# Nanobody swaps against a Steinernema dynein light chain

Target, dynein light chain from Steinernema: MADAHMSIVKSTLTPTQKSFAIQCASESLEMYANNKSQLYKRIAREFNDKFGSGWQCCSDSDVECDEAICLKMDSTNIVIFKRKK

Starting nanobody, numbered sequentially like the target: QVQLVESGGGSVQPGESLRLSCQASGRGPLPHSMAWYRQAPGKQRELVARIFALGRIKYGDSAWGRFTISRDNTRNTVYLQMTSLNVEDTAVYYCNGDFFDLGPDLSLRRYWGRGTQVTVSS

Backbone model:
Amino acid sequence: MADAHMSIVKSTLTPTQKSFAIQCASESLEMYANNKSQLYKRIAREFNDKFGSGWQCCSDSDVECDEAICLKMDSTNIVIFKRKK
Amino acid sequence: QVQLVESGGGSVQPGESLRLSCQASGRGPLPHSMAWYRQAPGKQRELVARIFALGRIKYGDSAWGRFTISRDNTRNTVYLQMTSLNVEDTAVYYCNGDFFDLGPDLSLRRYWGRGTQVTVSS
Repeated sequence: MADAHMSIVKSTLTPTQKSFAIQCASESLEMYANNKSQLYKRIAREFNDKFGSGWQCCSDSDVECDEAICLKMDSTNIVIFKRKK
Repeated sequence: QVQLVESGGGSVQPGESLRLSCQASGRGPLPHSMAWYRQAPGKQRELVARIFALGRIKYGDSAWGRFTISRDNTRNTVYLQMTSLNVEDTAVYYCNGDFFDLGPDLSLRRYWGRGTQVTVSS
């Protein structure tokens, strides 16, 4: 079971936010590997609970935001970002 | 690298309880999860319980209603509280820890302890 790889494509988040994103994405993928809607909802909910409102999660790696991280695991993109004001 | 050390195993009579401990030590990896597995003679190793870094818990079939996994983050220690033990719970119990290597390519690494024997007999 050591075949899982996750890479950080880009990030402007703080070290604490980055670590939480890695942990949250990995756990959520194990829960919802076959349900993208629930996957992204879970990640966004965890981020909003931890860091305050305004966080979203989707698959679109072209999102332009001041605060974002883009993670990739296999063929799945996970972009966690905060809306612009 | 991570080292996992189990303790708390021993011999008990049916109906009694035991608490296993697993202490993790080592440098700098980011935790994903820690777990207890067990292996009885002649059987495959099976999941007993897993606790994730964010606190979610997953129990294996054998633990339903009788075993509780918990964690003390200040001591990097995971526990398995076993109650209502029966002879079928006799096994070597192994601590497992999954941790991310920090770096540009985050690889999940799986670590195992040496195991602690639990024996339930009348």

All structures and binding changes here were computed from predicted interfaces, not measured.

## His32→Pro and Arg110→Glu

In the starting nanobody, the initial reference, His32 in CDR1 hydrogen-bonded to target Ser26 and Glu30, while Arg110 in CDR3 had no steady partner. The mutant's predicted affinity trailed the reference's by far, and no reliable pose emerged. Proline cannot supply histidine's hydrogen bonds, though the charge reversal may also have mattered.

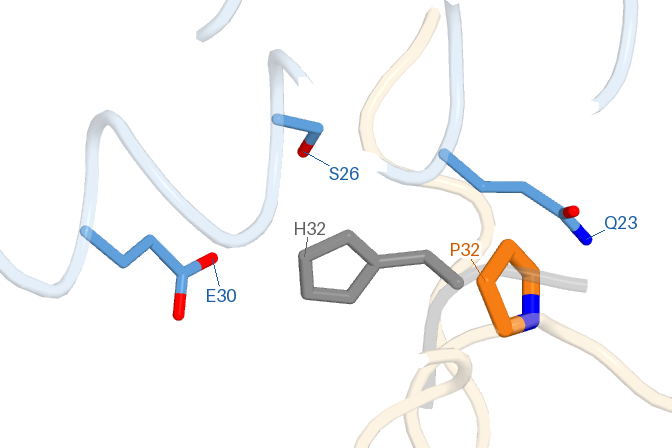
His32→Pro overlaid on the reference pose near target Gln23, Ser26 and Glu30, with the old side chain gray, the new orange and target residues blue. Dashes in these pictures mark polar contacts in a single prediction; the description keeps to bonds found in a majority of the models.

## Leu106→Lys

Leu106 in CDR3 paired its backbone with target Met6 and packed against Met6, Ile8 and Ile22. With lysine there, the nanobody was predicted to be a much looser binder and could not be placed confidently. Burying a charge in this hydrophobic patch was probably too costly.

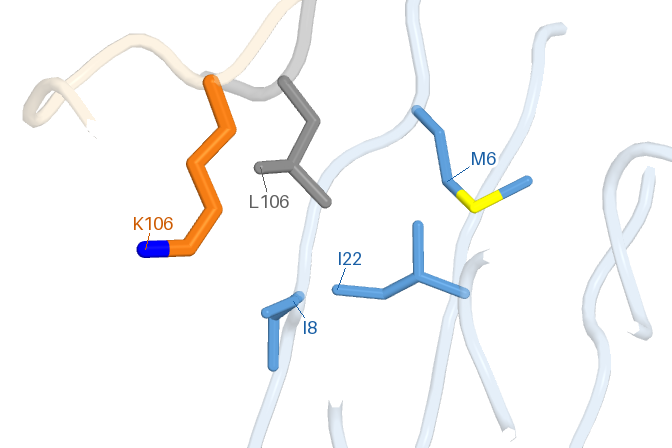
Leu106→Lys overlaid on the reference pose near target Met6, Ile8 and Ile22.

## Leu106→Lys and Leu108→Tyr

The same swap, at the patch around target Met6, came with one at Leu108, which only grazed target Ala4. In the model, this mutant looked like a big step backward. Its pose was uncertain too, so tyrosine evidently did not offset the lysine.

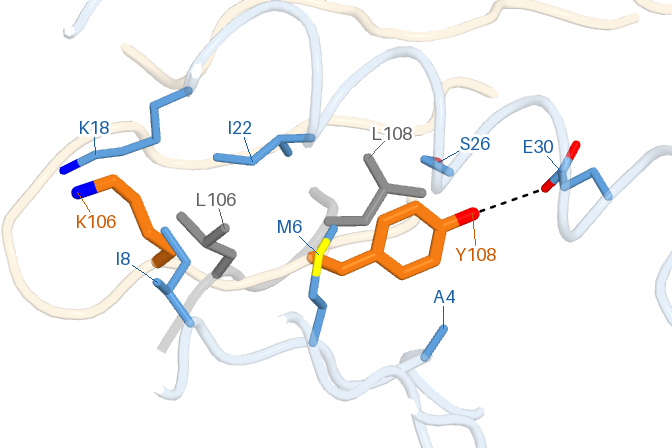
Leu106→Lys and Leu108→Tyr near target Ala4, Met6, Ile8 and Ile22.

## Leu54→Trp and Arg56→Gln

In CDR2, Leu54 nestled among target Phe20, Gln23, Cys24 and Glu46, and Arg56 lay against target Met31. The swaps yielded a binder predicted to grip far less firmly than the reference, with no dependable pose. Tryptophan may have overfilled leucine's niche, or losing arginine's charge near an acidic surface may have hurt.

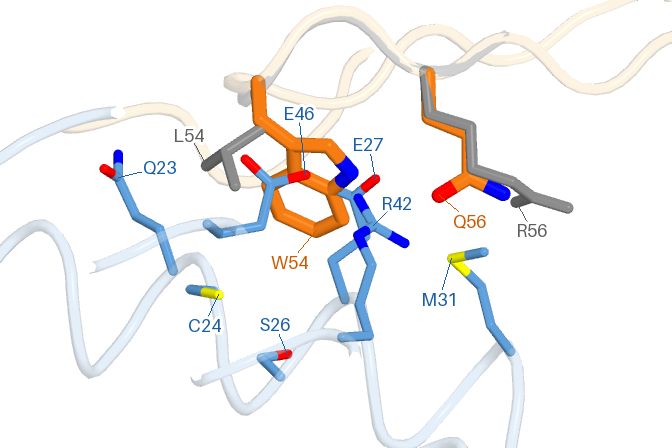
Leu54→Trp and Arg56→Gln overlaid on the reference pose near target Gln23, Cys24, Met31 and Glu46.

## Phe52→Pro and Ala53→Gly

These CDR2 residues rested on a target helix, Phe52 against Glu27 and Glu30, and Ala53 against Gln23. Computed affinity fell far below the reference's, and the model found no convincing arrangement. Together the swaps removed packing surface and probably reshaped the loop.

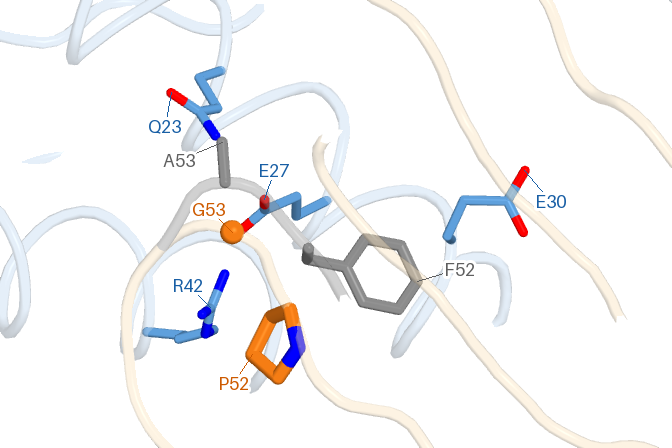
Phe52→Pro and Ala53→Gly near target Gln23, Glu27 and Glu30.

## Leu106→Val and Ser107→Thr

Leu106 occupied the target's Met6, Ile8 and Ile22 patch, and Ser107 brushed target Ala4 and His5. The resulting nanobody was predicted to be a tighter binder and became the reference. Val106 kept all of leucine's contacts, Thr107 packed against target His5, and binder Phe100 gained contact with target Gln23. Both new residues are β-branched and favor an extended backbone, which may suit pairing with the target's strand.

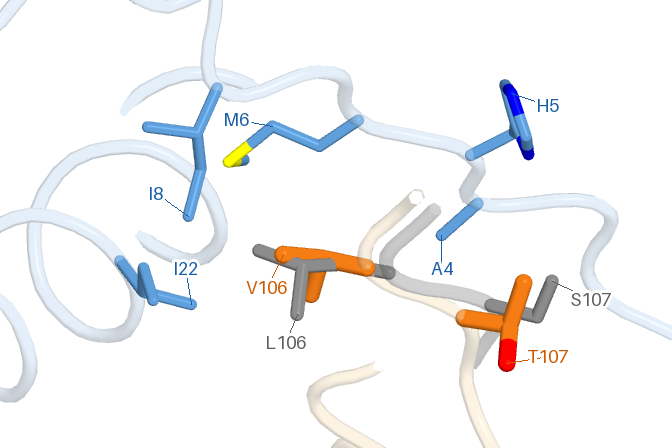
Leu106→Val and Ser107→Thr near target His5, Met6, Ile8 and Ile22.

## Leu54→Lys and Asp105→Tyr

Leu54 sat in the niche beside target Phe20 and Cys24, and Asp105 in CDR3 hydrogen-bonded to target Ser7. This mutant's prediction looked like a major setback, with no trustworthy pose. Lysine plausibly suited the partly nonpolar niche poorly, but replacing aspartate could also have contributed.

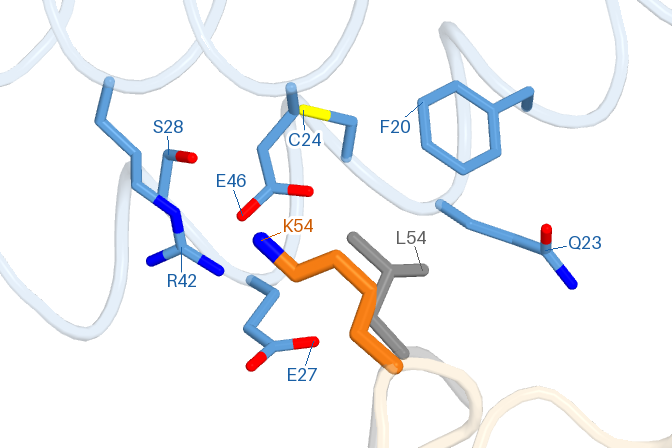
Leu54→Lys overlaid on the reference pose near target Phe20, Gln23, Cys24 and Glu46.

## Ile57→Glu and Val106→Leu

Ile57 in CDR2 had no consistent target contact, while Val106 touched target Met6, Ile8 and Ile22. The mutant was predicted to grip about as firmly as the reference, which was kept. Glu57 found no partner and Leu106 made valine's contacts, although binder Phe100 lost target Gln23. Either aliphatic residue seemed acceptable at 106, with the caveat that Glu57 could have masked a difference.

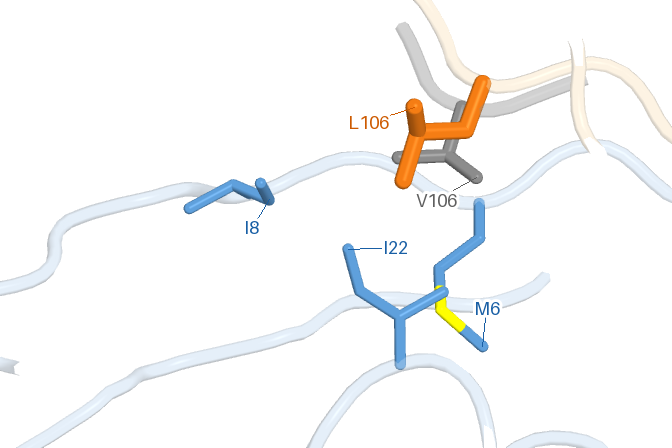
Val106→Leu near target Met6, Ile8 and Ile22.

## His32→Gln and Thr107→Pro

His32 hydrogen-bonded to target Glu30, and Thr107 leaned on target His5. The affinity computed for this pair lagged far behind the reference's, and the pose was unresolved. Proline may have distorted the backbone beside the strand pairing, or glutamine may have been a poor substitute for histidine's ring.

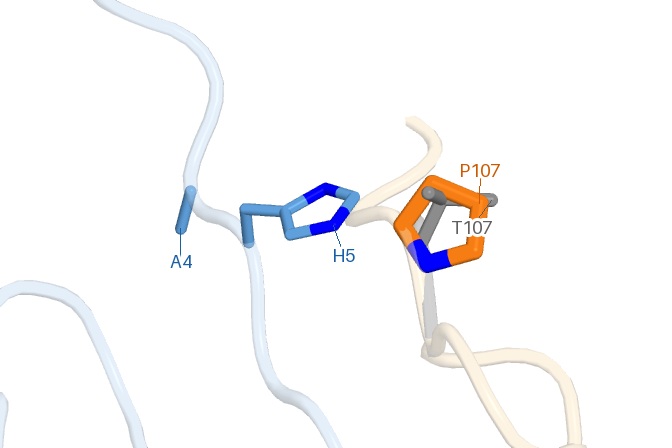
Thr107→Pro near target Ala4 and His5.

## Asp105→Glu and Leu108→Asp

Asp105 made a hydrogen bond to target Ser7, and Leu108 lightly touched target Ala4. With both swapped, the nanobody was modelled as a much looser binder that lacked a credible pose. An added carboxylate near target Ala4 and the acidic Asp3 may have been unwelcome, though the longer side chain at 105 could share the blame.

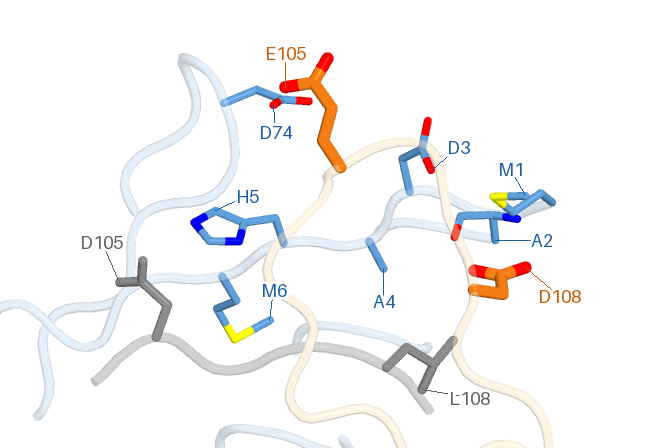
Asp105→Glu and Leu108→Asp overlaid on the reference pose near target Asp3, Ala4, His5 and Met6.

## Phe100→Met

Phe100 in CDR3 covered Ile22, Gln23 and Ser26 on the target helix. The methionine mutant looked like a step backward in predicted binding. Met100 kept Ile22 and Gln23 but lost Ser26, and new packing by binder Phe52, Arg56 and Leu102 did not compensate. A broad, rigid ring probably covered this surface better than a flexible chain.

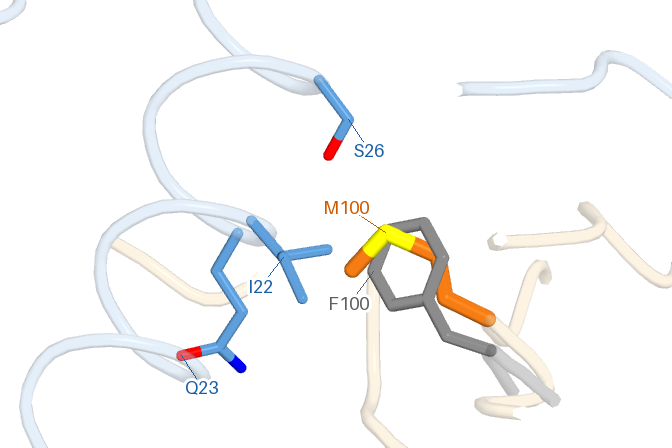
Phe100→Met near target Ile22, Gln23 and Ser26.

## Leu30→Met

Leu30 in CDR1 packed against target Ser19, Ile22 and Gln23. Methionine yielded a binder expected to grip much less firmly than the reference. It touched the same residues, but binder His32 lost its hydrogen bond to target Glu30. Binder Arg56 traded a salt bridge with target Glu27 for a backbone hydrogen bond and packing there, and also met target Arg42. The longer side chain may have nudged the loops out of position.

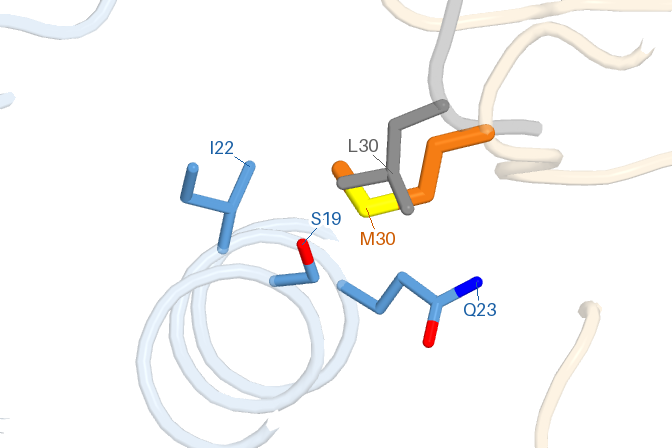
Leu30→Met near target Ser19, Ile22 and Gln23.

## Phe52→Pro and Phe100→Val

Both rings lay on the target helix, Phe52 over Glu27 and Glu30, and Phe100 over Ile22, Gln23 and Ser26. Predicted affinity fell well short of the reference's, by a large margin, and no firm placement was found. Losing two aromatic surfaces probably left too little packing, and proline may also have bent CDR2.

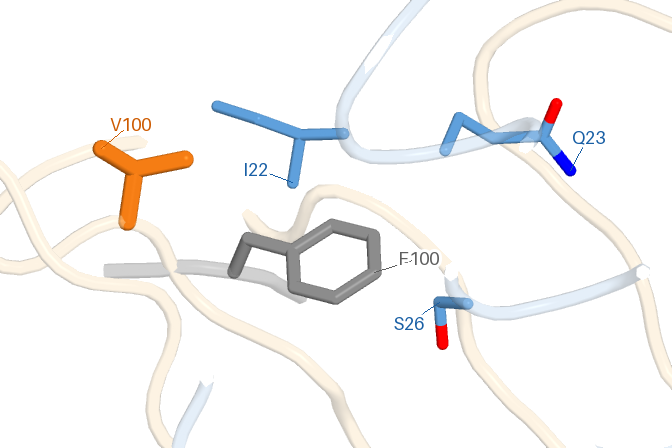
Phe100→Val near target Ile22, Gln23 and Ser26.

## Ala53→Asp

Ala53 made a packing contact with target Gln23. The aspartate version was computed to be a looser binder than the reference. Asp53 hydrogen-bonded to Gln23, but the binder lost His32's bond to target Glu30 and Arg56's salt bridge to target Glu27. One new hydrogen bond apparently did not pay for bringing a negative charge toward this acidic helix.

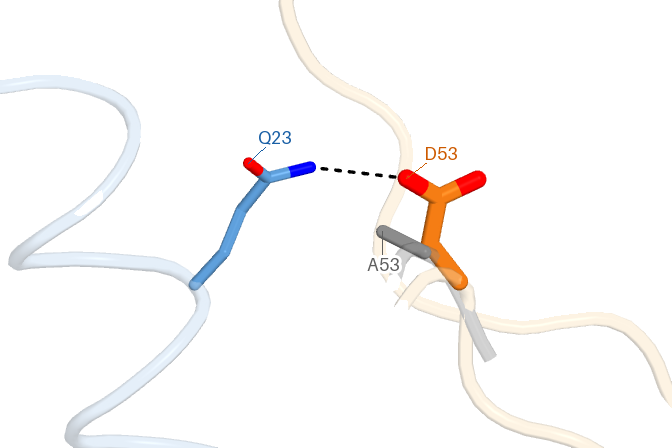
Ala53→Asp near target Gln23.

## Pro31→Ile and Asp98→Ile

Pro31 in CDR1 hydrogen-bonded through its backbone to target Gln23, while Asp98 in CDR3 had no regular partner. This mutant looked like an improvement in predicted binding and became the reference. Ile31 kept the backbone bond and Ile98 gained no steady contact, so the contacts did not explain the gain. Freeing the CDR1 backbone or removing a negative charge might have helped.

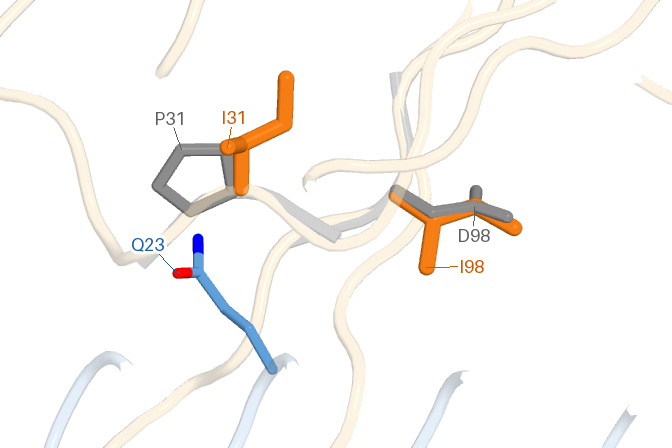
Pro31→Ile and Asp98→Ile near target Gln23.

## Leu30→Ser

Leu30 still lay against target Ser19, Ile22 and Gln23. Serine yielded a binder predicted to grip more firmly, and it became the reference. Ser30 itself made no lasting contact, but binder His32 now packed on target Ser26 and hydrogen-bonded to the backbone of Ser26 and Glu27. In exchange, binder Ala53 left target Gln23, Leu54 left target Glu46, and Arg56 lost its salt bridge to target Glu27. Given the methionine result, less bulk here probably let CDR1 settle better against the helix.

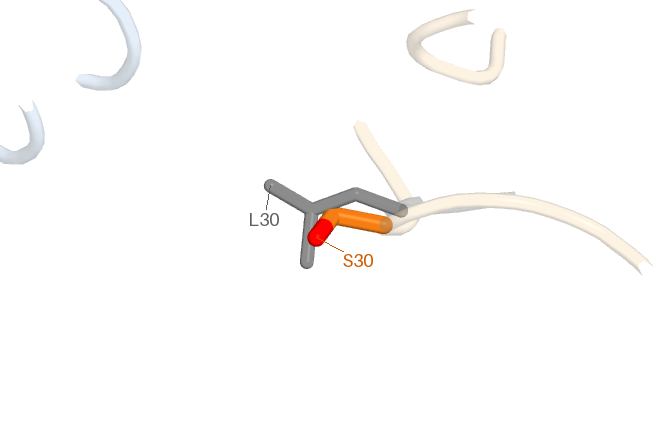
Leu30→Ser with the earlier binder overlaid on the new pose and no target residue close enough to draw.

## Gly28→Asp and Leu108→Gln

Gly28 in CDR1 had no steady contact, but Leu108 by now paired its backbone with target Ala4 and packed against Ala4, Ser26 and Met73. The mutant's predicted affinity trailed the reference's by far, with no reliable pose. Glutamine probably suited that largely nonpolar site poorly, although replacing glycine could also have strained CDR1.

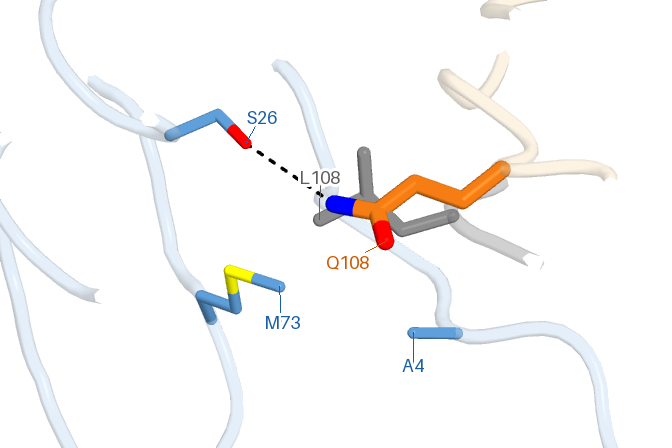
Leu108→Gln near target Ala4, Ser26 and Met73.

## The best design and what the target favored

The best design carried Leu30→Ser, Pro31→Ile, Asp98→Ile, Leu106→Val and Ser107→Thr. It was predicted to bind far better than the start, with moderate confidence in its interface.

Final sequence: QVQLVESGGGSVQPGESLRLSCQASGRGPSIHSMAWYRQAPGKQRELVARIFALGRIKYGDSAWGRFTISRDNTRNTVYLQMTSLNVEDTAVYYCNGIFFDLGPDVTLRRYWGRGTQVTVSS

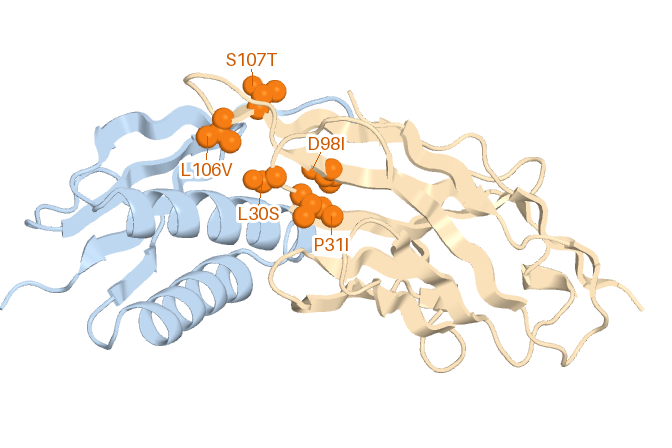
The final complex, target pale blue and binder pale orange, with side chains that differ from the start as orange spheres.

The predictions favored a CDR3 that paired its backbone with the target strand at Ala4 to Met6. Binder position 106 wanted valine or leucine against target Met6 and Ile22, with Thr107 beside it and Leu108 reaching target Met73.

Along the target helix, they favored a ring at binder position 100 over Gln23 and Ser26, and a small residue at 30, which seemed to let His32 bond to the helix backbone. Binder Phe52 covered target Glu27, Glu30 and Met31, and Leu54 sat beside target Phe20 and Cys24. Support for keeping His32, Phe52, Leu54 and Leu108 came from their contacts and from paired swaps only. Binder arginines met the target's acids in the final model: Arg50 and Arg110 with Glu30, Arg56 with Glu46, and Arg109 with Asp3.

The single swaps argued against lysine at binder position 106, aspartate at 53, and methionine at 30 or 100. Less directly, the predictions disfavored proline at 32, 52 or 107, a larger or charged residue at 54, and polar residues at 108.